A leucine near the C-terminus of the target, large ribosomal subunit protein uL29c from Phaeodactylum tricornutum, stood out at the binding site: side chains from all three helices of the starting 79-residue minibinder gathered around it. All structures and binding outcomes described here were computed predictions, not experimental measurements.

Target sequence: MSLPAFTEISSFSNTEISVAIIETENQLFNLRFKKATRQSFKSHEIKNAKRRLAQLKTLLSLRLENLDQKDDNLINTLITN

Starting binder sequence: PSLRMKIAKLLMDLTAEAARILMGQPISREELERIIIERFERGAKEIGVDPELARENAPIIARRMIDDVEAVLEERANQ

Folding the sequences together gives this model.
């Protein structure tokens, strides 16, 4: 139950994954800032944010080969000789 | 890695950069487009894309990328 739900993110678009990565990085920065300034935080929040970030980055790397049709058209234009 | 894979990686990296900028600071649409265009043209040259093709397509790529990021951010704000 505490493990990140991979099925939740597996349906994300590549843009949604990119945004989620940045949001999680911001969350992680805020948690570390709270720790550094002695504000309230839970240690599991940092660990969970790190795990989610790793999952999102792995999923984005796997999506390199599976761009949607719109990205394929742009890529083809840049390659055409 | 193929040129296709290098372009895909460049596009993924720029999408994250656009998201980081939009989430981190007030910025005009024009300034964000300029940053992404410049970054795309530089990255495209480094990986071997024809500089003329990169320049011709950079504005469309940047606009679509920013539109996509903004749409995602709006949807998440409404949840």
């Amino acid at each position: 139950m505490s493990l990140p739900a991979f099925t939740e993110i597996s349906s994300f678009s590549n843009t949604e994954i990119s945004v989620a990565i940045i949001e999680t990085e911001n969350q992680l920065f805020n948690l570390r800032f709270k720790k550094a300034t002695r504000q309230s935080f839970k240690s599991h929040e940092i660990k969970n944010a790190k795990r989610r970030l790793a999952q999102l980055k792995t999923l984005l790397s796997l999506r390199l080969e599976n761009l949607d049709q719109k990205d394929d058209n742009l890529i083809n234009t840049l390659i055409t000789n | 890695p193929s040129l296709r894979m290098k372009i895909a990686k460049l596009l993924m990296d720029l999408t994250a950069e656009a998201a980081r900028i939009l989430m981190g600071q007030p910025i005009s649409r024009e300034e964000l487009e300029r940053i992404i265009i410049e970054r795309f043209e530089r990255g495209a040259k480094e990986i071997g894309v024809d500089p003329e093709l990169a320049r011709e397509n950079a504005p469309i790529i940047a606009r679509r990328m920013i539109d996509d990021v903004e749409a995602v951010l709006e949807e998440r704000a409404n949840q």

That leucine, target L78, was surrounded by binder I7, F40, V49, N57 and I61. Binder helix 1 ran from there past target L67, L64 and L60 to a second patch around target V19 and I22, where the end of binder helix 3 joined it. Each trial made one mutation in the template, the best binder so far, beginning with the starting design.

Trial 1 made F40R in helix 2, where the phenylalanine rested against target L78. The variant was predicted to bind worse. The arginine only grazed L78, and although binder M12 reached target N14, binder R4 lost its contacts with target D72, I75 and N76. A charged side chain probably suited the nonpolar cluster around L78 poorly.

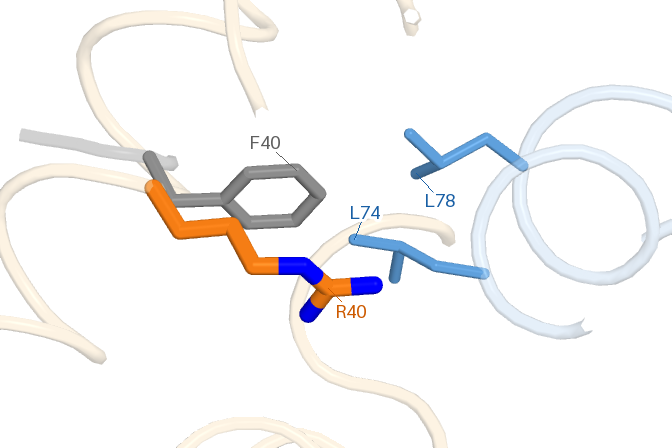
F40R with target L74 and L78, showing the old side chain in gray, the new one in orange and target residues in blue. Throughout, dashed lines are the polar contacts of just the one model drawn; some don't hold up in repeat predictions, and the text doesn't count them.

Trial 2 tested K9E, reversing the charge of a helix 1 lysine that lightly touched target L64. The ranking stayed about the same, and the template was kept. The glutamate packed against L64, but a leucine offers no partner for either charge, which may explain the indifference.

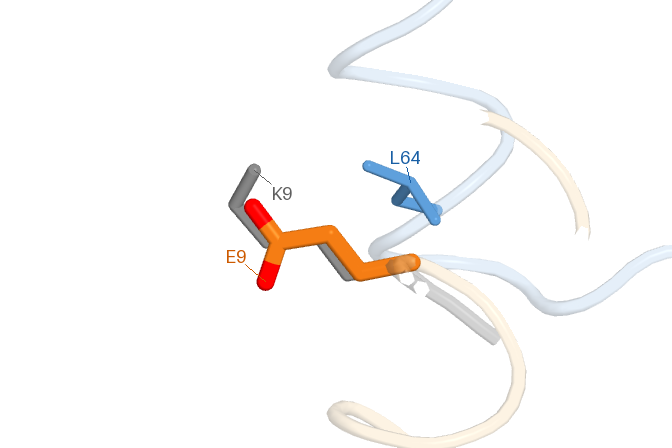
K9E beside target L64.

In trial 3, L53V shortened a helix 3 residue that brushed target T77, L78 and T80. Predicted binding was essentially unchanged, and the mutation was not kept. The valine settled against L78, while binder R4 lost its salt bridge to target D72 and binder I7 lost target I79. These changes may have cancelled out.

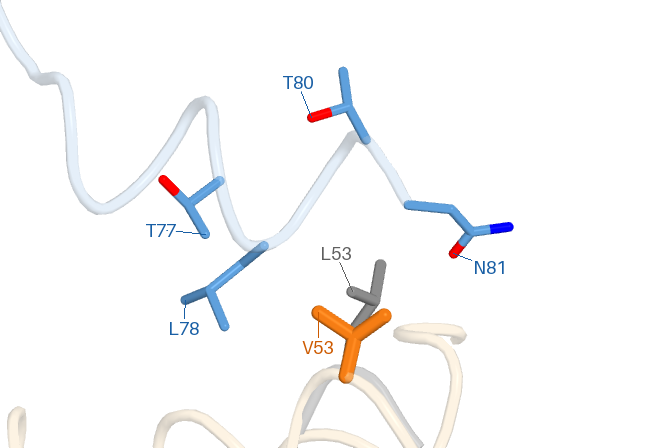
L53V with target T77, L78, T80 and N81.

Trial 4 introduced M12L in helix 1, where methionine lay against target L60 and L64. The variant ranked level with the template and was set aside. Leucine preserved both contacts and added target N14, suggesting that either nonpolar side chain could cover this patch.

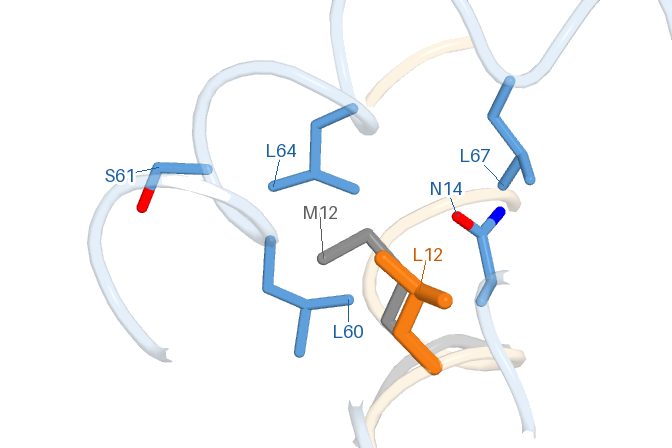
M12L among target N14, L60, S61, L64 and L67.

Trial 5 made L11Q at a helix 1 position without persistent target contact. The prediction showed neither gain nor loss, so leucine stayed. Glutamine only skimmed target I75, and the salt bridge from binder R4 to target D72 disappeared. Position 11 seemed to contribute little in this template.

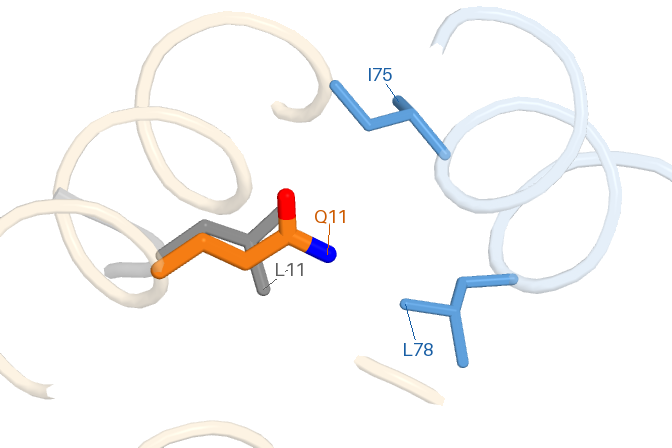
L11Q near target I75 and L78.

In trial 6, E75R replaced a helix 3 glutamate that sat near the like charge of target E16. The variant ranked about the same and was not adopted. Arginine formed a salt bridge with E16, while binder R4 lost contact with target I79. That loss may have offset the new pair, or water may have screened these charges.

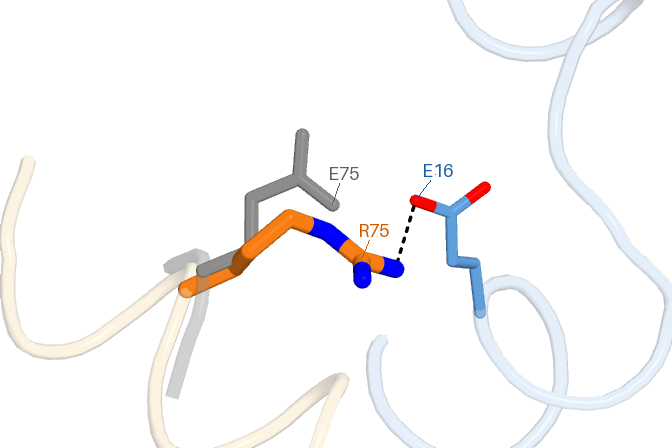
E75R beside target E16.

Trial 7 tested M65R in helix 3, where methionine had no lasting contact with the target. The variant came out ahead in the prediction and became the template. R65 formed a salt bridge with target D71. Binder L11 also packed against D71, and binder R64 lay against target K70 and hydrogen-bonded to its backbone, although binder R76 lost its packing on target E23. Pairing with the aspartate probably helped seat the middle of helix 3 against the target.

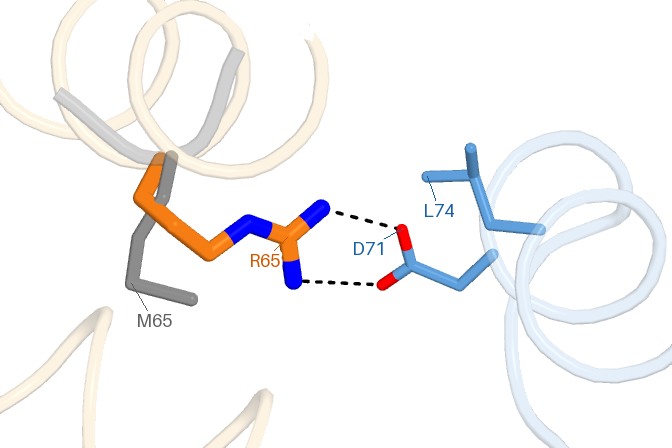
M65R with target D71 and L74.

Trial 8 made D50Q in the loop between helices 2 and 3, where aspartate just reached target N81. Predicted binding hardly moved, and the template stood. Glutamine made the same glancing contact, consistent with a peripheral position where charge mattered little.

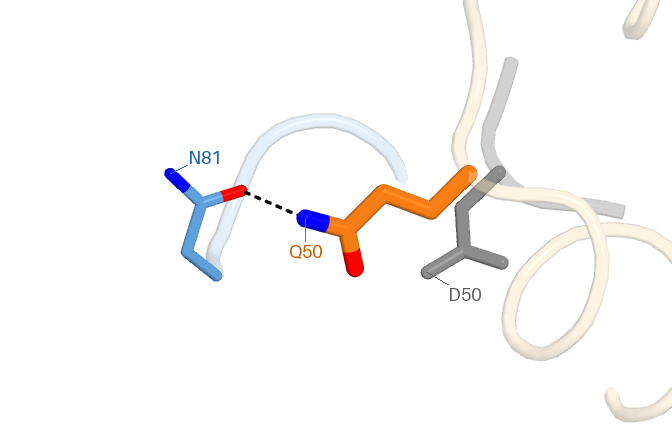
D50Q near target N81.

In trial 9, R65H replaced the helix 3 arginine paired with target D71. The result was a predicted loss, so arginine was retained. Histidine made no stable target contact, binder L11 exchanged target D71 and I75 for L74, and binder R64 lost its backbone hydrogen bond, though binder I61 gained target L78. Shorter and mostly uncharged, histidine apparently could not supply the charge pairing that methionine had also lacked.

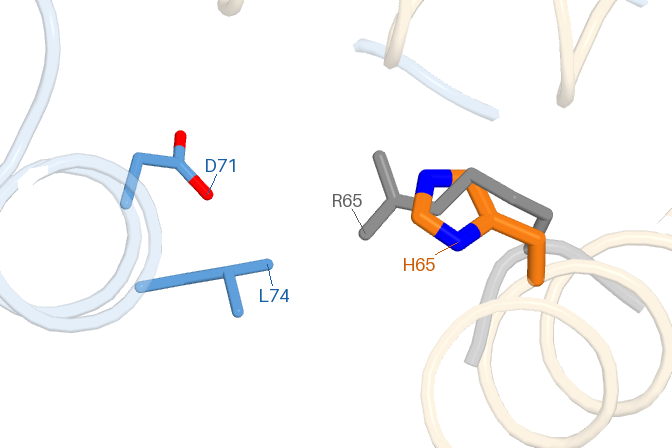
R65H with target D71 and L74.

Trial 10 tested K9L at the helix 1 lysine bordering target L64. This variant ranked worse and was dropped. Leucine packed against L64, but binder M12 lost contact with target R63. Since glutamate had also packed there without benefit, closer contact with L64 seemed of little value, and leucine may have disturbed the fit of M12.

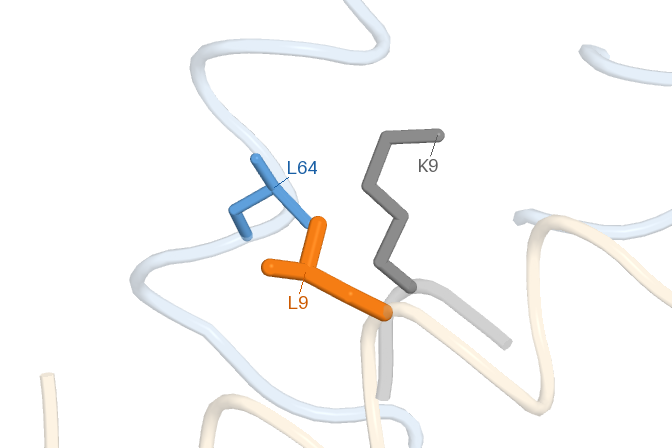
K9L beside target L64.

Trial 11, N57G, removed a helix 3 side chain that lay against target L78. The variant was a poorer predicted binder and was discarded. Glycine held no contact and binder I7 lost target I79, although binder I61 gained target L78 and binder R76 regained packing on target E23. Glycine probably left a gap beside L78, and its flexibility may also have weakened the helix.

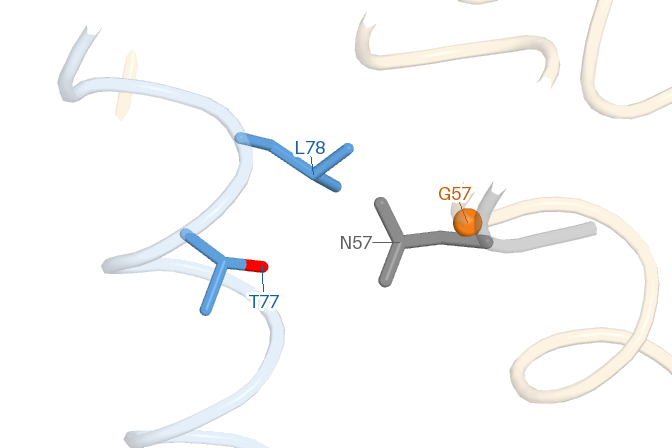
N57G with target T77 and L78.

In trial 12, R4M replaced a helix 1 arginine that formed a salt bridge with target D72, hydrogen-bonded to target N76 and lay across target I75 and I79. The variant came out behind in the prediction. Methionine kept the nonpolar contacts but neither polar one. Elsewhere, binder L3 reached target I79 and binder D68 paired with target K70, while binder M5 and M12 lost target L64 and R63, respectively. Packing alone seemed unable to replace the charged tip of arginine, which stayed in the template.

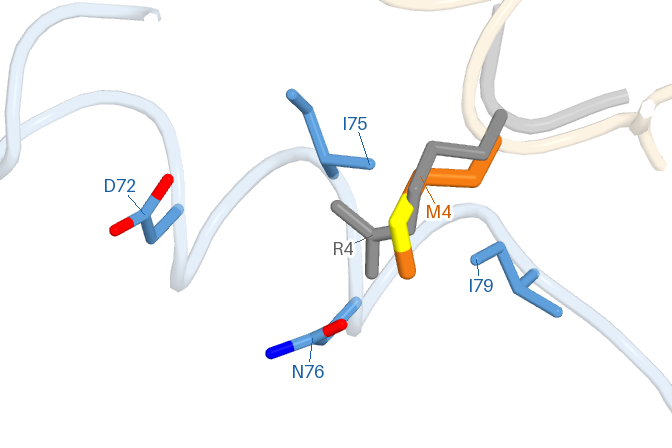
R4M with target D72, I75, N76 and I79.

Trial 13 made L73M in helix 3, where leucine touched target V19. The ranking was about even, and the mutation was not carried forward. Methionine did not hold that contact, while binder D68 gained a salt bridge to target K70. The V19 contact may have been dispensable because neighboring binder residues also covered that valine.

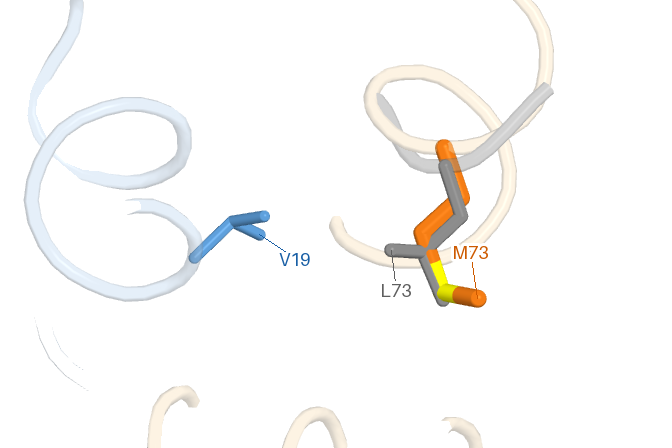
L73M near target V19.

Trial 14 tested R4W at the helix 1 arginine that engaged target D72, I75, N76 and I79. The variant was predicted to bind worse and was not kept. Tryptophan retained the isoleucine contacts and the N76 hydrogen bond and reached target L67, but the salt bridge was gone, and binder A8 and M12 lost target L67 and R63, respectively. Both replacements of R4 thus gave up the D72 pair and disturbed M12. Because that pair had lapsed without penalty in trials 3 and 5, the advantage of arginine probably lay in its shape and charge together.

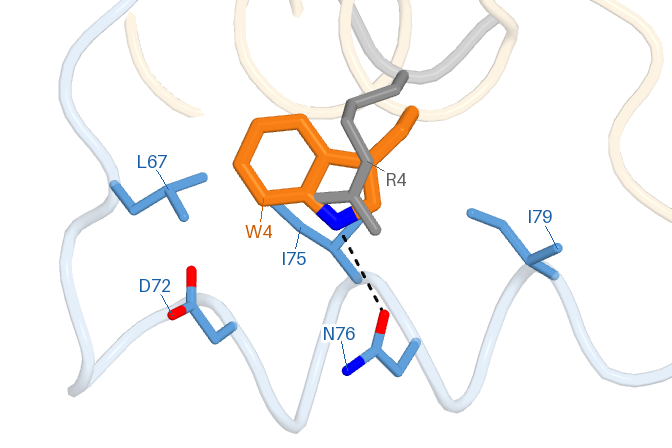
R4W with target L67, D72, I75, N76 and I79.

In trial 15, A16L enlarged a helix 1 alanine that scarcely reached target S18 and I22. The variant was a better predicted binder and became the template, now carrying M65R/A16L. Leucine packed against target S18, I21 and L60. It probably filled a largely nonpolar space between two target helices that alanine had left open.

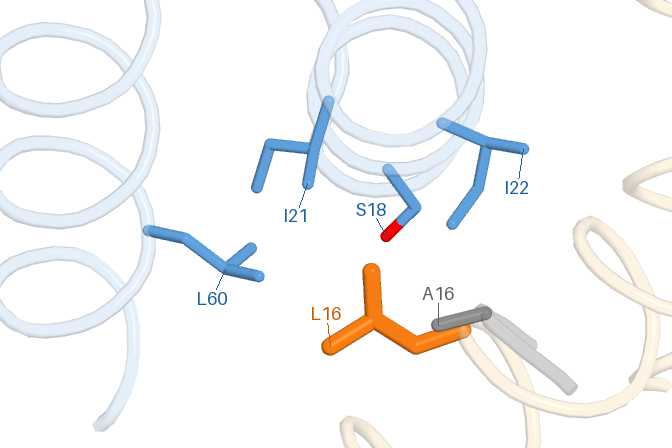
A16L among target S18, I21, I22 and L60.

Trial 16 made R76I near the end of helix 3, where arginine lay against target V19 and formed a salt bridge with target E23. The variant ranked far worse and was rejected. It could not be placed reliably on the target, so its contacts offered no explanation. Loss of the charge pair and the lower helix propensity of a beta-branched residue were possible causes.

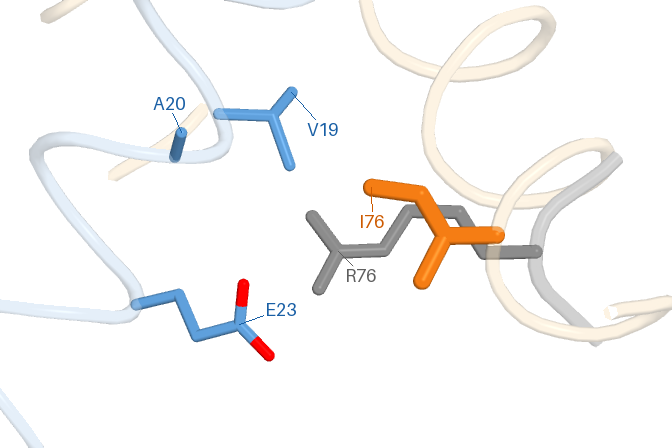
R76I, overlaid on the template's pose, with target V19, A20 and E23.

Trial 17 tested L11N in helix 1, where leucine now rested against target D71 and I75. The outcome was a predicted loss, and the template was unchanged. Asparagine only brushed I75, and binder L16 lost target L60. Glutamine had been tolerated here before L11 joined the interface, so a polar replacement may have become costly once there was packing to lose, although the shorter reach of asparagine could also account for the difference.

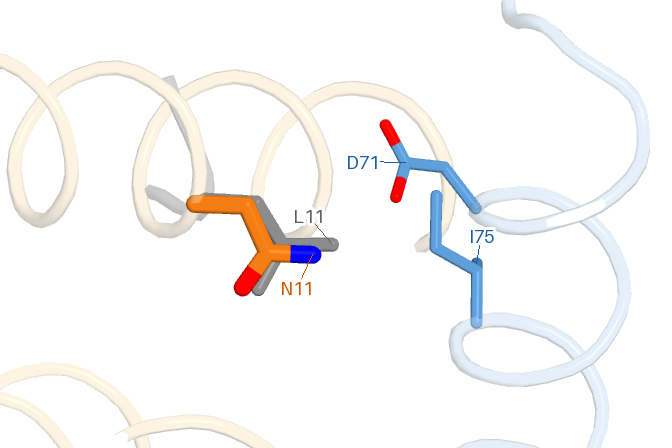
L11N with target D71 and I75.

The best design overall was M65R/A16L. It ranked far better than the starting design, and its interface was predicted with confidence.

Final binder sequence: PSLRMKIAKLLMDLTLEAARILMGQPISREELERIIIERFERGAKEIGVDPELARENAPIIARRRIDDVEAVLEERANQ

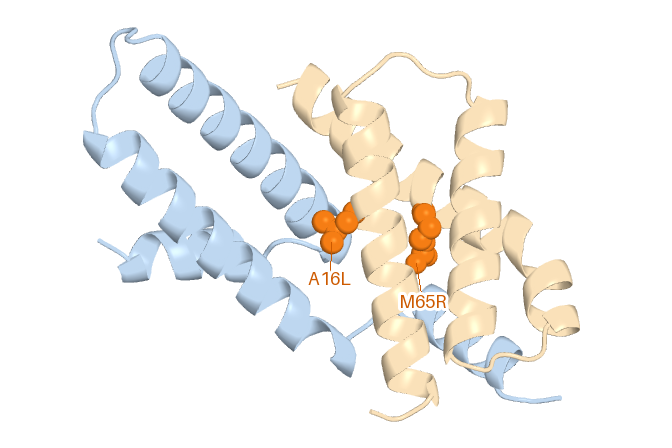
The final complex, with the target in pale blue, the binder in pale orange and the side chains changed by M65R/A16L as orange spheres.

Taken together, the predictions favored a binder with a nonpolar face on helix 1 and arginines facing particular acidic residues of the target. Binder R4 paired with target D72 while lying across I75 and I79, binder R65 paired with target D71, and binder R76 paired with target E23. Every alternative examined at these positions ranked below arginine. On the nonpolar face, the predictions favored leucine at binder position 16 to reach target I21 and L60, methionine or leucine at position 12 over target L60 and L64, and, with R65 present, leucine at position 11 against target D71 and I75. Target L78 was best left enclosed, with the ring of binder F40 and the side chain of binder N57 in place.

The changes to avoid, by these predictions, were replacing those arginines, putting a charge at binder position 40 or glycine at 57, and placing a short polar residue at 11 or leucine at 9. Binder positions 50, 53, 73 and 75 tolerated the mutations tried without benefiting. A new contact, even a salt bridge, did not ensure a better ranking: the predicted gains came where a side chain that had made little or no contact gave way to one with the reach and chemistry to match the target surface opposite it.